# Substitutions in a minibinder against an archaeal protein

The target was a dinitrogenase iron-molybdenum cofactor biosynthesis domain-containing protein from Methanomassiliicoccales.

Target sequence: MEADKPRMTLDGYYHWISVNGERYEMDVIIHRDGSVTERFEELSIPYKYGFHIPLSEAELDFLKQEKPKKVIIGCGYKGMMDLTLGAKEFMKSFDYVAKTTQDAIQIINEGKEQDFVAIMHVKC

Starting minibinder: GEIKYVIENGVIKAKGKPIKLSLKKLKELKKDPKKRRLLAEVYGSEITEKEFKKIIEKAVKEAGLKAKVKIEKHPAYLKAIIEKEN

The predicted pose of the binder on its target:
């Protein structure tokens, strides 16, 4: 019984996400225990192309320490955050989905899996 | 033993692990009146709560920021809550 955290209620729109009523105006990580920290996208800056900072494998090592049953990736409200090739290779060891951030919010709110880590991009 | 840390490309590292925080992020917090806090973390058992707090407090001072620093212990990581005082 790895996840006894309360069921979560998320909401969001371009530029922000709310987690259990608390508003965040930047990309976030929702940890296995439900706690929220800010995504540290600076680890992915070396993989930047144009104006786009992708989700790279440099940001993902923490998943091997948390070992969630599922990883939920919100790729922005327009789905424009890419995973690098290295990130896709890294994620082969996990059961994950990468969706628009609104779809990721809906997946979390449906609550079918409570043992997850989420990485949520709140821009495009 | 006392933990050693370095800043590489603006990223604070201790014992080879990134403290997911940068001086740039702290200076952005200082400059932006709408931002009131930063939420950062570090993974691994090698860094104690006291060591993490000291590292964050040093970075806060280096950025010229007046902030309170609180550390939360979580199963796999330590969370830092950095709240601007004014």
């Amino acid at each position: 019984m790895e996840a006894d955290k309360p069921r979560m209620t998320l909401d969001g729109y371009y530029h922000w996400i709310s987690v259990n009523g608390e508003r965040y105006e930047m990309d976030v990580i929702i940890h296995r225990d439900g706690s929220v920290t800010e995504r540290f996208e600076e680890l992915s800056i070396p993989y930047k192309y144009g104006f786009h900072i992708p989700l790279s494998e440099a940001e993902l090592d923490f998943l091997k320490q948390e070992k969630p049953k599922k990883v939920i990736i919100g790729c922005g409200y327009k789905g424009m955050m890419d995973l690098t090739l290295g990130a896709k290779e890294f994620m082969k060891s996990f059961d994950y989905v990468a969706k628009t951030t609104q779809d990721a919010i809906q997946i979390i709110n449906e609550g079918k899996e409570q043992d997850f880590v989420a990485i949520m991009h709140v821009k495009c | 033993g006392e933990i050693k840390y370095v800043i590489e490309n603006g990223v604070i590292k201790a014992k080879g692990k990134p403290i997911k925080l940068s001086l740039k992020k702290l200076k952005e917090l200082k400059k932006d009146p709408k931002k009131r806090r930063l939420l950062a973390e570090v993974y691994g058992s090698e860094i104690t709560e006291k060591e993490f707090k000291k590292i964050i407090e040093k970075a806060v001072k280096e950025a010229g920021l007046k902030a309170k620093v609180k550390i939360e212990k979580h199963p796999a990581y330590l969370k830092a809550i950095i709240e601007k005082e004014n």

All structures and binding outcomes here were computed, and none was measured.

## The binder's third strand

The first variant had lysine in place of the binder's Leu38, a third-strand residue that only grazed target Glu38. Predicted affinity fell sharply, and no reliable pose emerged. So faint a contact did not explain the loss.

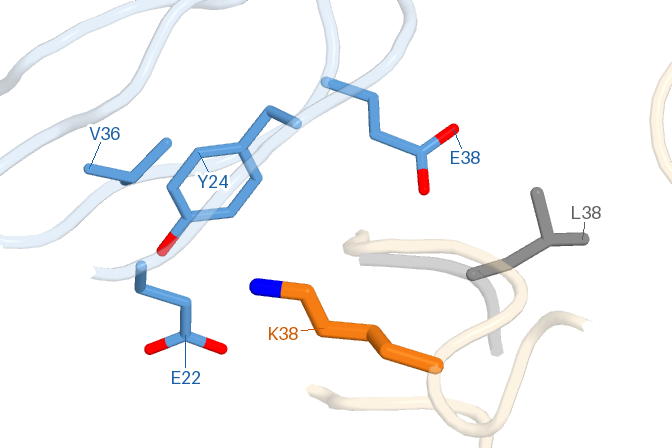
Lysine at binder position 38, overlaid on the earlier pose near target Glu22 and Glu38, with the old side chain gray, the new orange and target residues blue. Here and below, any dashes link polar atoms that lie close in one sampled model; the text counts only contacts that most of the models share.

Next came alanine in place of Val11, glutamine in place of Glu41, arginine in place of Tyr77 and methionine in place of Lys79. The originals had touched, respectively, target Phe40, Thr37, His31 and the Ser35–Thr37 stretch. This variant was expected to be a much weaker binder. Its placement was uncertain, and no single substitution could be blamed.

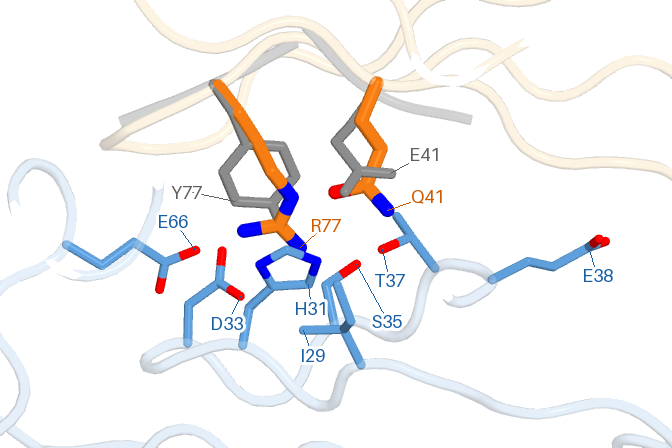
Binder Arg77 and Gln41, overlaid on the earlier pose near target His31 and Thr37.

Aspartate in place of Glu41 shortened a side chain that hydrogen-bonded to target Thr37. The modelled interaction got far weaker, with no dependable pose. Since the charge was unchanged, reach may have mattered.

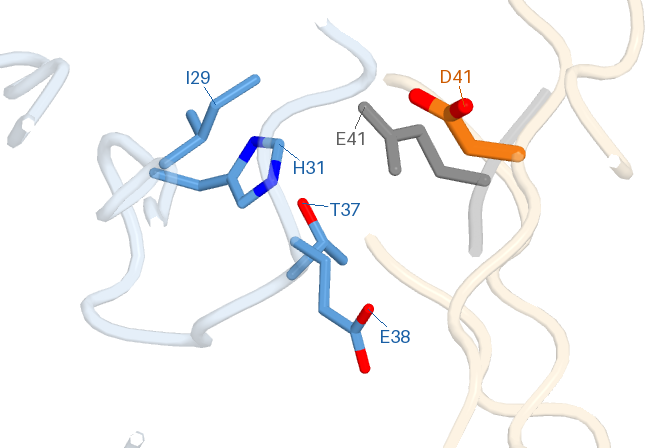
Binder Asp41, overlaid on the earlier pose near target His31 and Thr37.

## Around target Asp33 and Glu66

Arginine went in place of His74, a fourth-strand residue hydrogen-bonded to Asp33 in a target loop. Predicted affinity increased, and this variant became the current lead. Arg74 formed a salt bridge with Asp33, probably because its long, reliably positive side chain suited the carboxylate. The gain came despite binder Leu39 losing its contact with target Tyr24 and a backbone-to-backbone hydrogen bond with target Glu38.

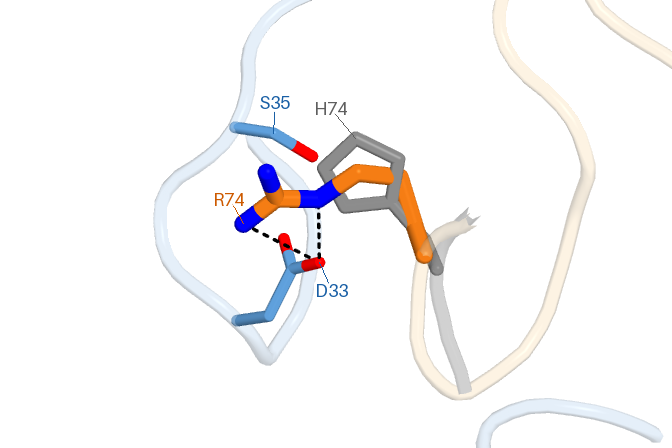
Arginine at binder position 74 beside target Asp33 and Ser35.

The following variant put phenylalanine in place of both Leu38 and Tyr43, aspartate in place of Glu41, and methionine in place of Ala76. Leu38 had brushed target Glu38, Glu41 had bonded to target His31 and Thr37, and the loop residues Tyr43 and Ala76 had met target Glu66. It was far inferior by the score and could not be placed reliably. Asp41, already unfavorable alone, was one suspect.

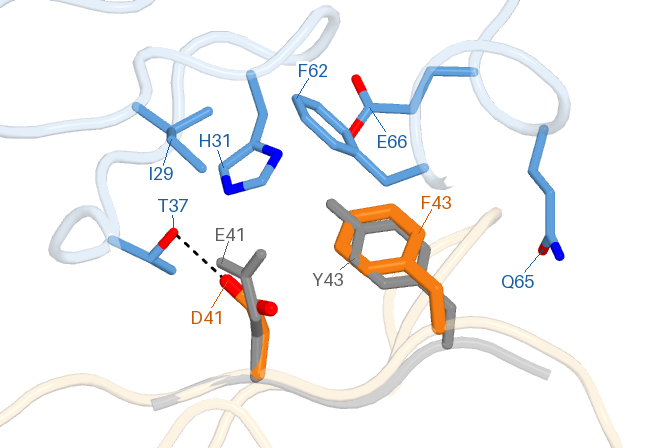
Binder Phe43 and Asp41 near target His31, Thr37, Phe62 and Glu66.

Histidine in place of both Tyr43 and Arg74 came with glutamate in place of Ala76 and glutamine in place of Tyr77. Besides the contacts with target Asp33 and Glu66, this involved Tyr43's packing against target Phe62 and Gln65, and Tyr77's against target His31 and Thr37. Predicted affinity dropped steeply, leaving no trustworthy pose. Lost aromatic surface, or a new acid beside target Glu66, might have contributed.

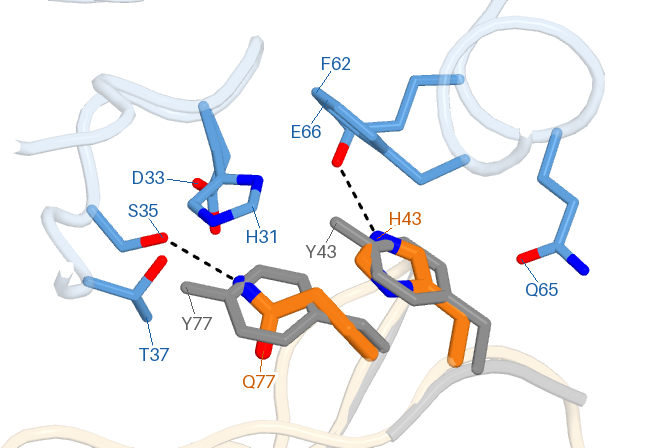
Binder His43 and Gln77 near target His31, Ser35, Phe62 and Glu66.

## Along target Thr37, Glu38 and Phe40

Another variant carried arginine in place of Lys20, asparagine in place of Arg37, phenylalanine in place of Leu38 and proline in place of Glu41. Lys20 had rested on target Phe40, Arg37 had formed a salt bridge with target Glu22, and the others faced the target's Thr37–Glu38 strand. The modelled interaction weakened greatly, and the docking was uncertain. Proline, lacking a backbone NH, may have disrupted the binder's strand.

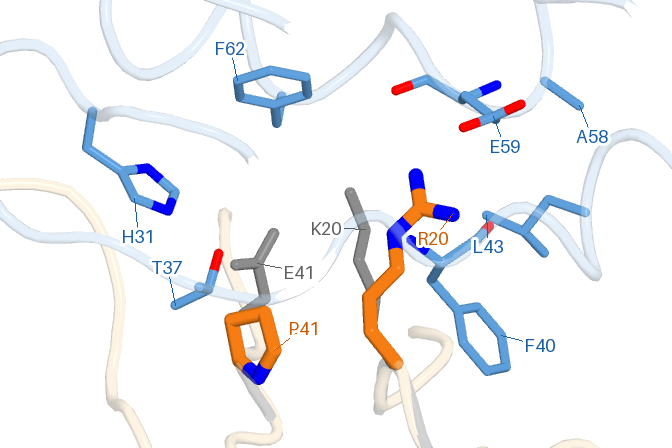
Binder Arg20 and Pro41, overlaid on the earlier pose near target Thr37 and Phe40.

Glutamine in place of Glu41 was then tried alone, altering the partner of target His31 and Thr37. The result was expected to be a far weaker binder and had no convincing pose. Glutamine kept the length, so the charge or its hydrogen bonding apparently mattered in this sequence.

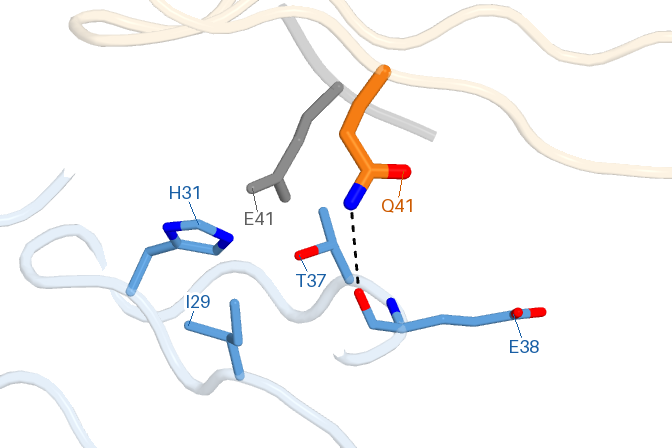
Glutamine at binder position 41 near target His31 and Thr37.

Threonine in place of Ser22 was combined with phenylalanine in place of Leu39 and leucine in place of both Lys25 and Glu41. Ser22 and the helical Lys25 had touched target Phe40 and Glu42, while Leu39 and Glu41 lay against target Thr37. By the score this was greatly inferior, without a credible pose. Greasier side chains plausibly suited this largely polar surface poorly.

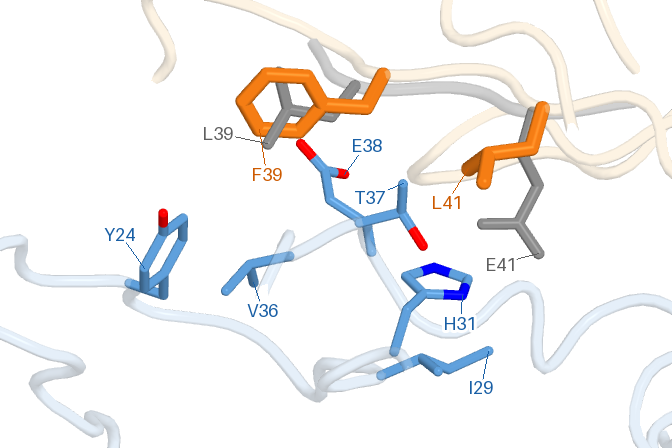
Binder Phe39 and Leu41, overlaid on the earlier pose near target Thr37 and Glu38.

Then came isoleucine in place of Pro18, valine in place of Ile19, asparagine in place of Leu39 and glutamine in place of Glu41. The first two, in a loop, had lacked steady contacts. Leu39 had packed against target Thr37 and Glu38, with a backbone hydrogen bond to the latter, and Glu41 had bonded to target His31 and Thr37. Predicted affinity rose sharply, and all four substitutions entered the current lead.

Ile18 now reached target Leu43, and Val19 grazed target Phe40. Asn39 kept leucine's contacts and added a hydrogen bond to target Glu38, while Gln41 only packed against target Thr37. Elsewhere, binder Tyr77 gained a bond to target Asp33, and binder Tyr43 lost one to target His31. The new contacts probably compensated for Gln41, which had been costly alone.

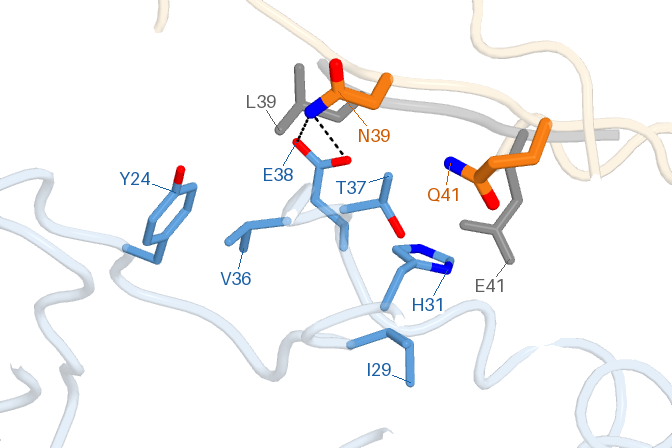
Binder Asn39 and Gln41 beside target Thr37 and Glu38.

The next variant had isoleucine in place of Lys20, glutamate in place of Asn39, and lysine in place of both Arg74 and Ala76. These had touched target Phe40, Glu38, Asp33 and Glu66, respectively. The modelled interaction became much weaker, and no pose was dependable. Repulsion between binder Glu39 and target Glu38 was one possible cause.

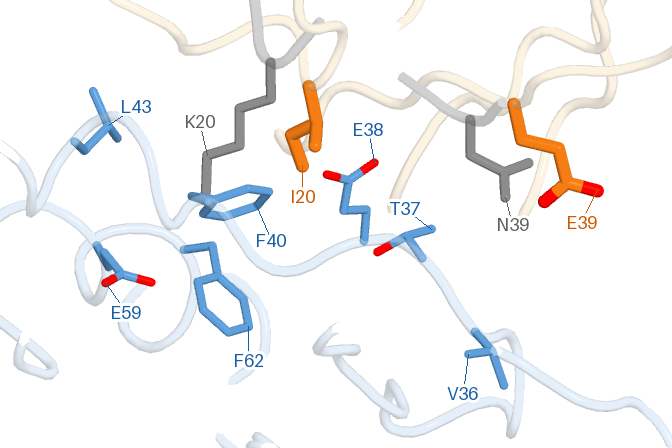
Binder Glu39 and Ile20 near target Glu38, Phe40 and Leu43.

## The binder's tyrosines and the strand interface

Leucine in place of Arg37, phenylalanine in place of Tyr43, methionine in place of Tyr77 and glutamate in place of Lys79 altered the polar partners of target Glu22, Glu66, Asp33 and Ser35. Predicted affinity decreased greatly, with no well-supported pose. Losing several hydrogen-bond donors together probably hurt.

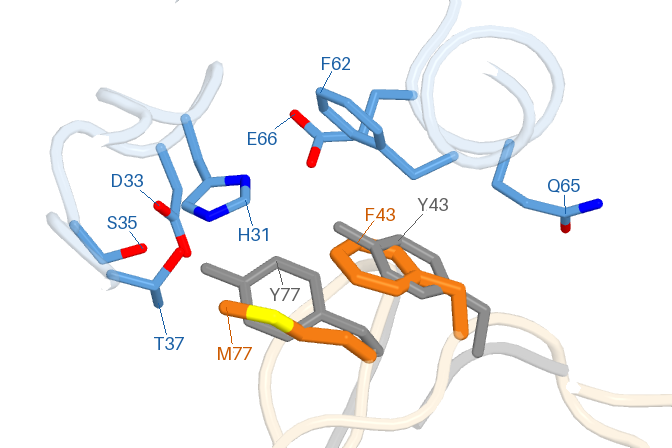
Binder Phe43 and Met77 near target His31, Asp33, Phe62 and Glu66.

Isoleucine in place of Tyr43 changed only the residue lying against the target's helical Phe62, Gln65 and Glu66. It proved far inferior by the score and lacked a reliable pose. Isoleucine had neither tyrosine's broad ring nor its hydroxyl for bonding to target Glu66, and either loss could have been responsible.

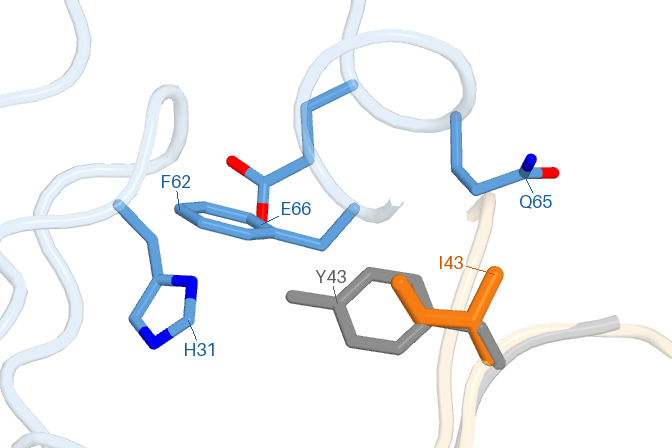
Binder Ile43, overlaid on the earlier pose near target Phe62, Gln65 and Glu66.

Leucine in place of Asn39 restored the starting residue at a position touching target Thr37 and hydrogen-bonding to target Glu38. This was expected to be a much weaker binder. Leu39 retained only the packing against target Thr37. Binder Pro75 and Ala76 also lost their contacts, although binder Tyr43 regained its bond to target His31. This single reversal showed that the current lead depended on Asn39, probably because its amide could donate a hydrogen bond to target Glu38.

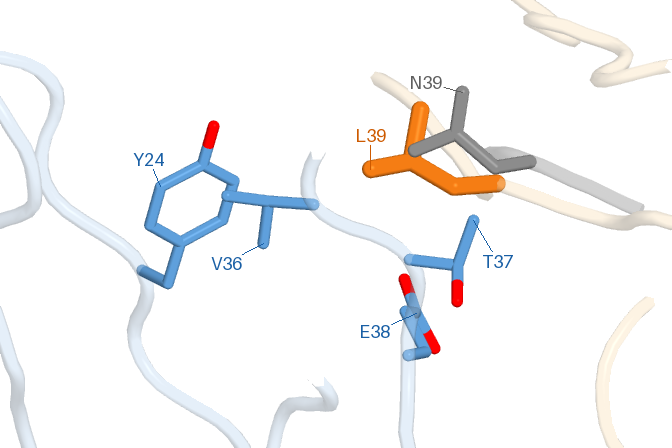
Leucine at binder position 39 near target Thr37 and Glu38.

Alanine in place of Val11 accompanied lysine in place of Ala14, phenylalanine in place of Gln41 and valine in place of Ile82. Val11 had packed against target Phe40 and Leu43, and Gln41 against target Thr37; the other two had no steady contacts. Predicted affinity fell a long way, and the placement was unreliable. Reduced hydrophobic packing or crowding by the new ring may have contributed.

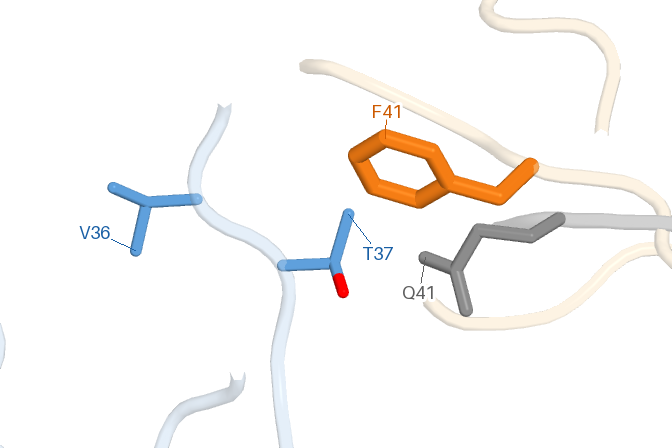
Phenylalanine at binder position 41 near target Val36 and Thr37.

Glutamate in place of Leu21 was joined by lysine in place of Arg74 and phenylalanine in place of both Lys25 and Tyr77. Leu21 had skimmed target Phe40, Lys25 had met target Glu38, and Arg74 and Tyr77 had both bonded to target Asp33. The modelled interaction got far weaker, with no trustworthy pose. Altering both bonds to target Asp33 was a plausible cause, though it was not isolated.

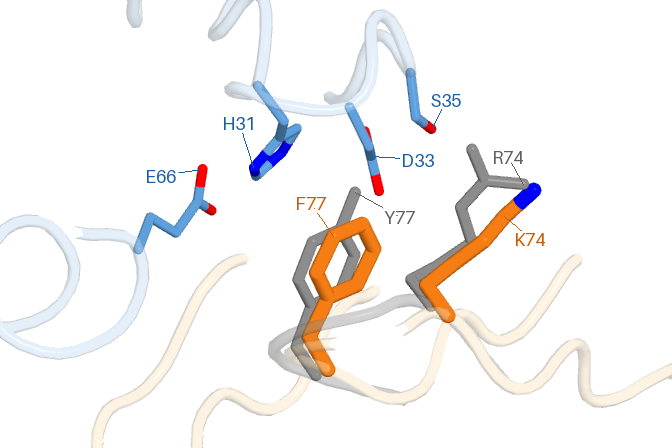
Binder Phe77 and Lys74, overlaid on the earlier pose near target His31 and Asp33.

## What the target wanted

The best design carried Ile18, Val19, Asn39, Gln41 and Arg74. It had a confidently modelled interface and was expected to be a far stronger binder than the start.

Final sequence: GEIKYVIENGVIKAKGKIVKLSLKKLKELKKDPKKRRLNAQVYGSEITEKEFKKIIEKAVKEAGLKAKVKIEKRPAYLKAIIEKEN

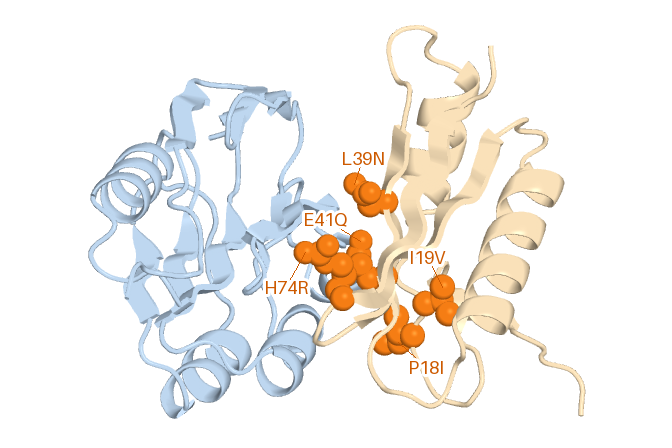
The final complex, with the target pale blue, the binder pale orange and side chains differing from the start as orange spheres.

The predictions favored hydrogen-bond donors and positive charges facing the target's acids. Single substitutions supported binder Asn39 at target Glu38, binder Arg74 at target Asp33, and binder Tyr43 against target Phe62, Gln65 and Glu66. Evidence was less direct for binder Arg37 at target Glu22, binder Tyr77 and Lys79 along target His31, Asp33 and Ser35, and hydrophobic binder Val11 and Ile18 at the target's Phe40–Leu43 patch.

The predictions disfavored lysine at binder position 38, isoleucine at 43, aspartate at 41 and a return to leucine at 39. Position 41 depended on its surroundings: glutamine there appeared in an improved design only alongside Asn39 and the altered loop.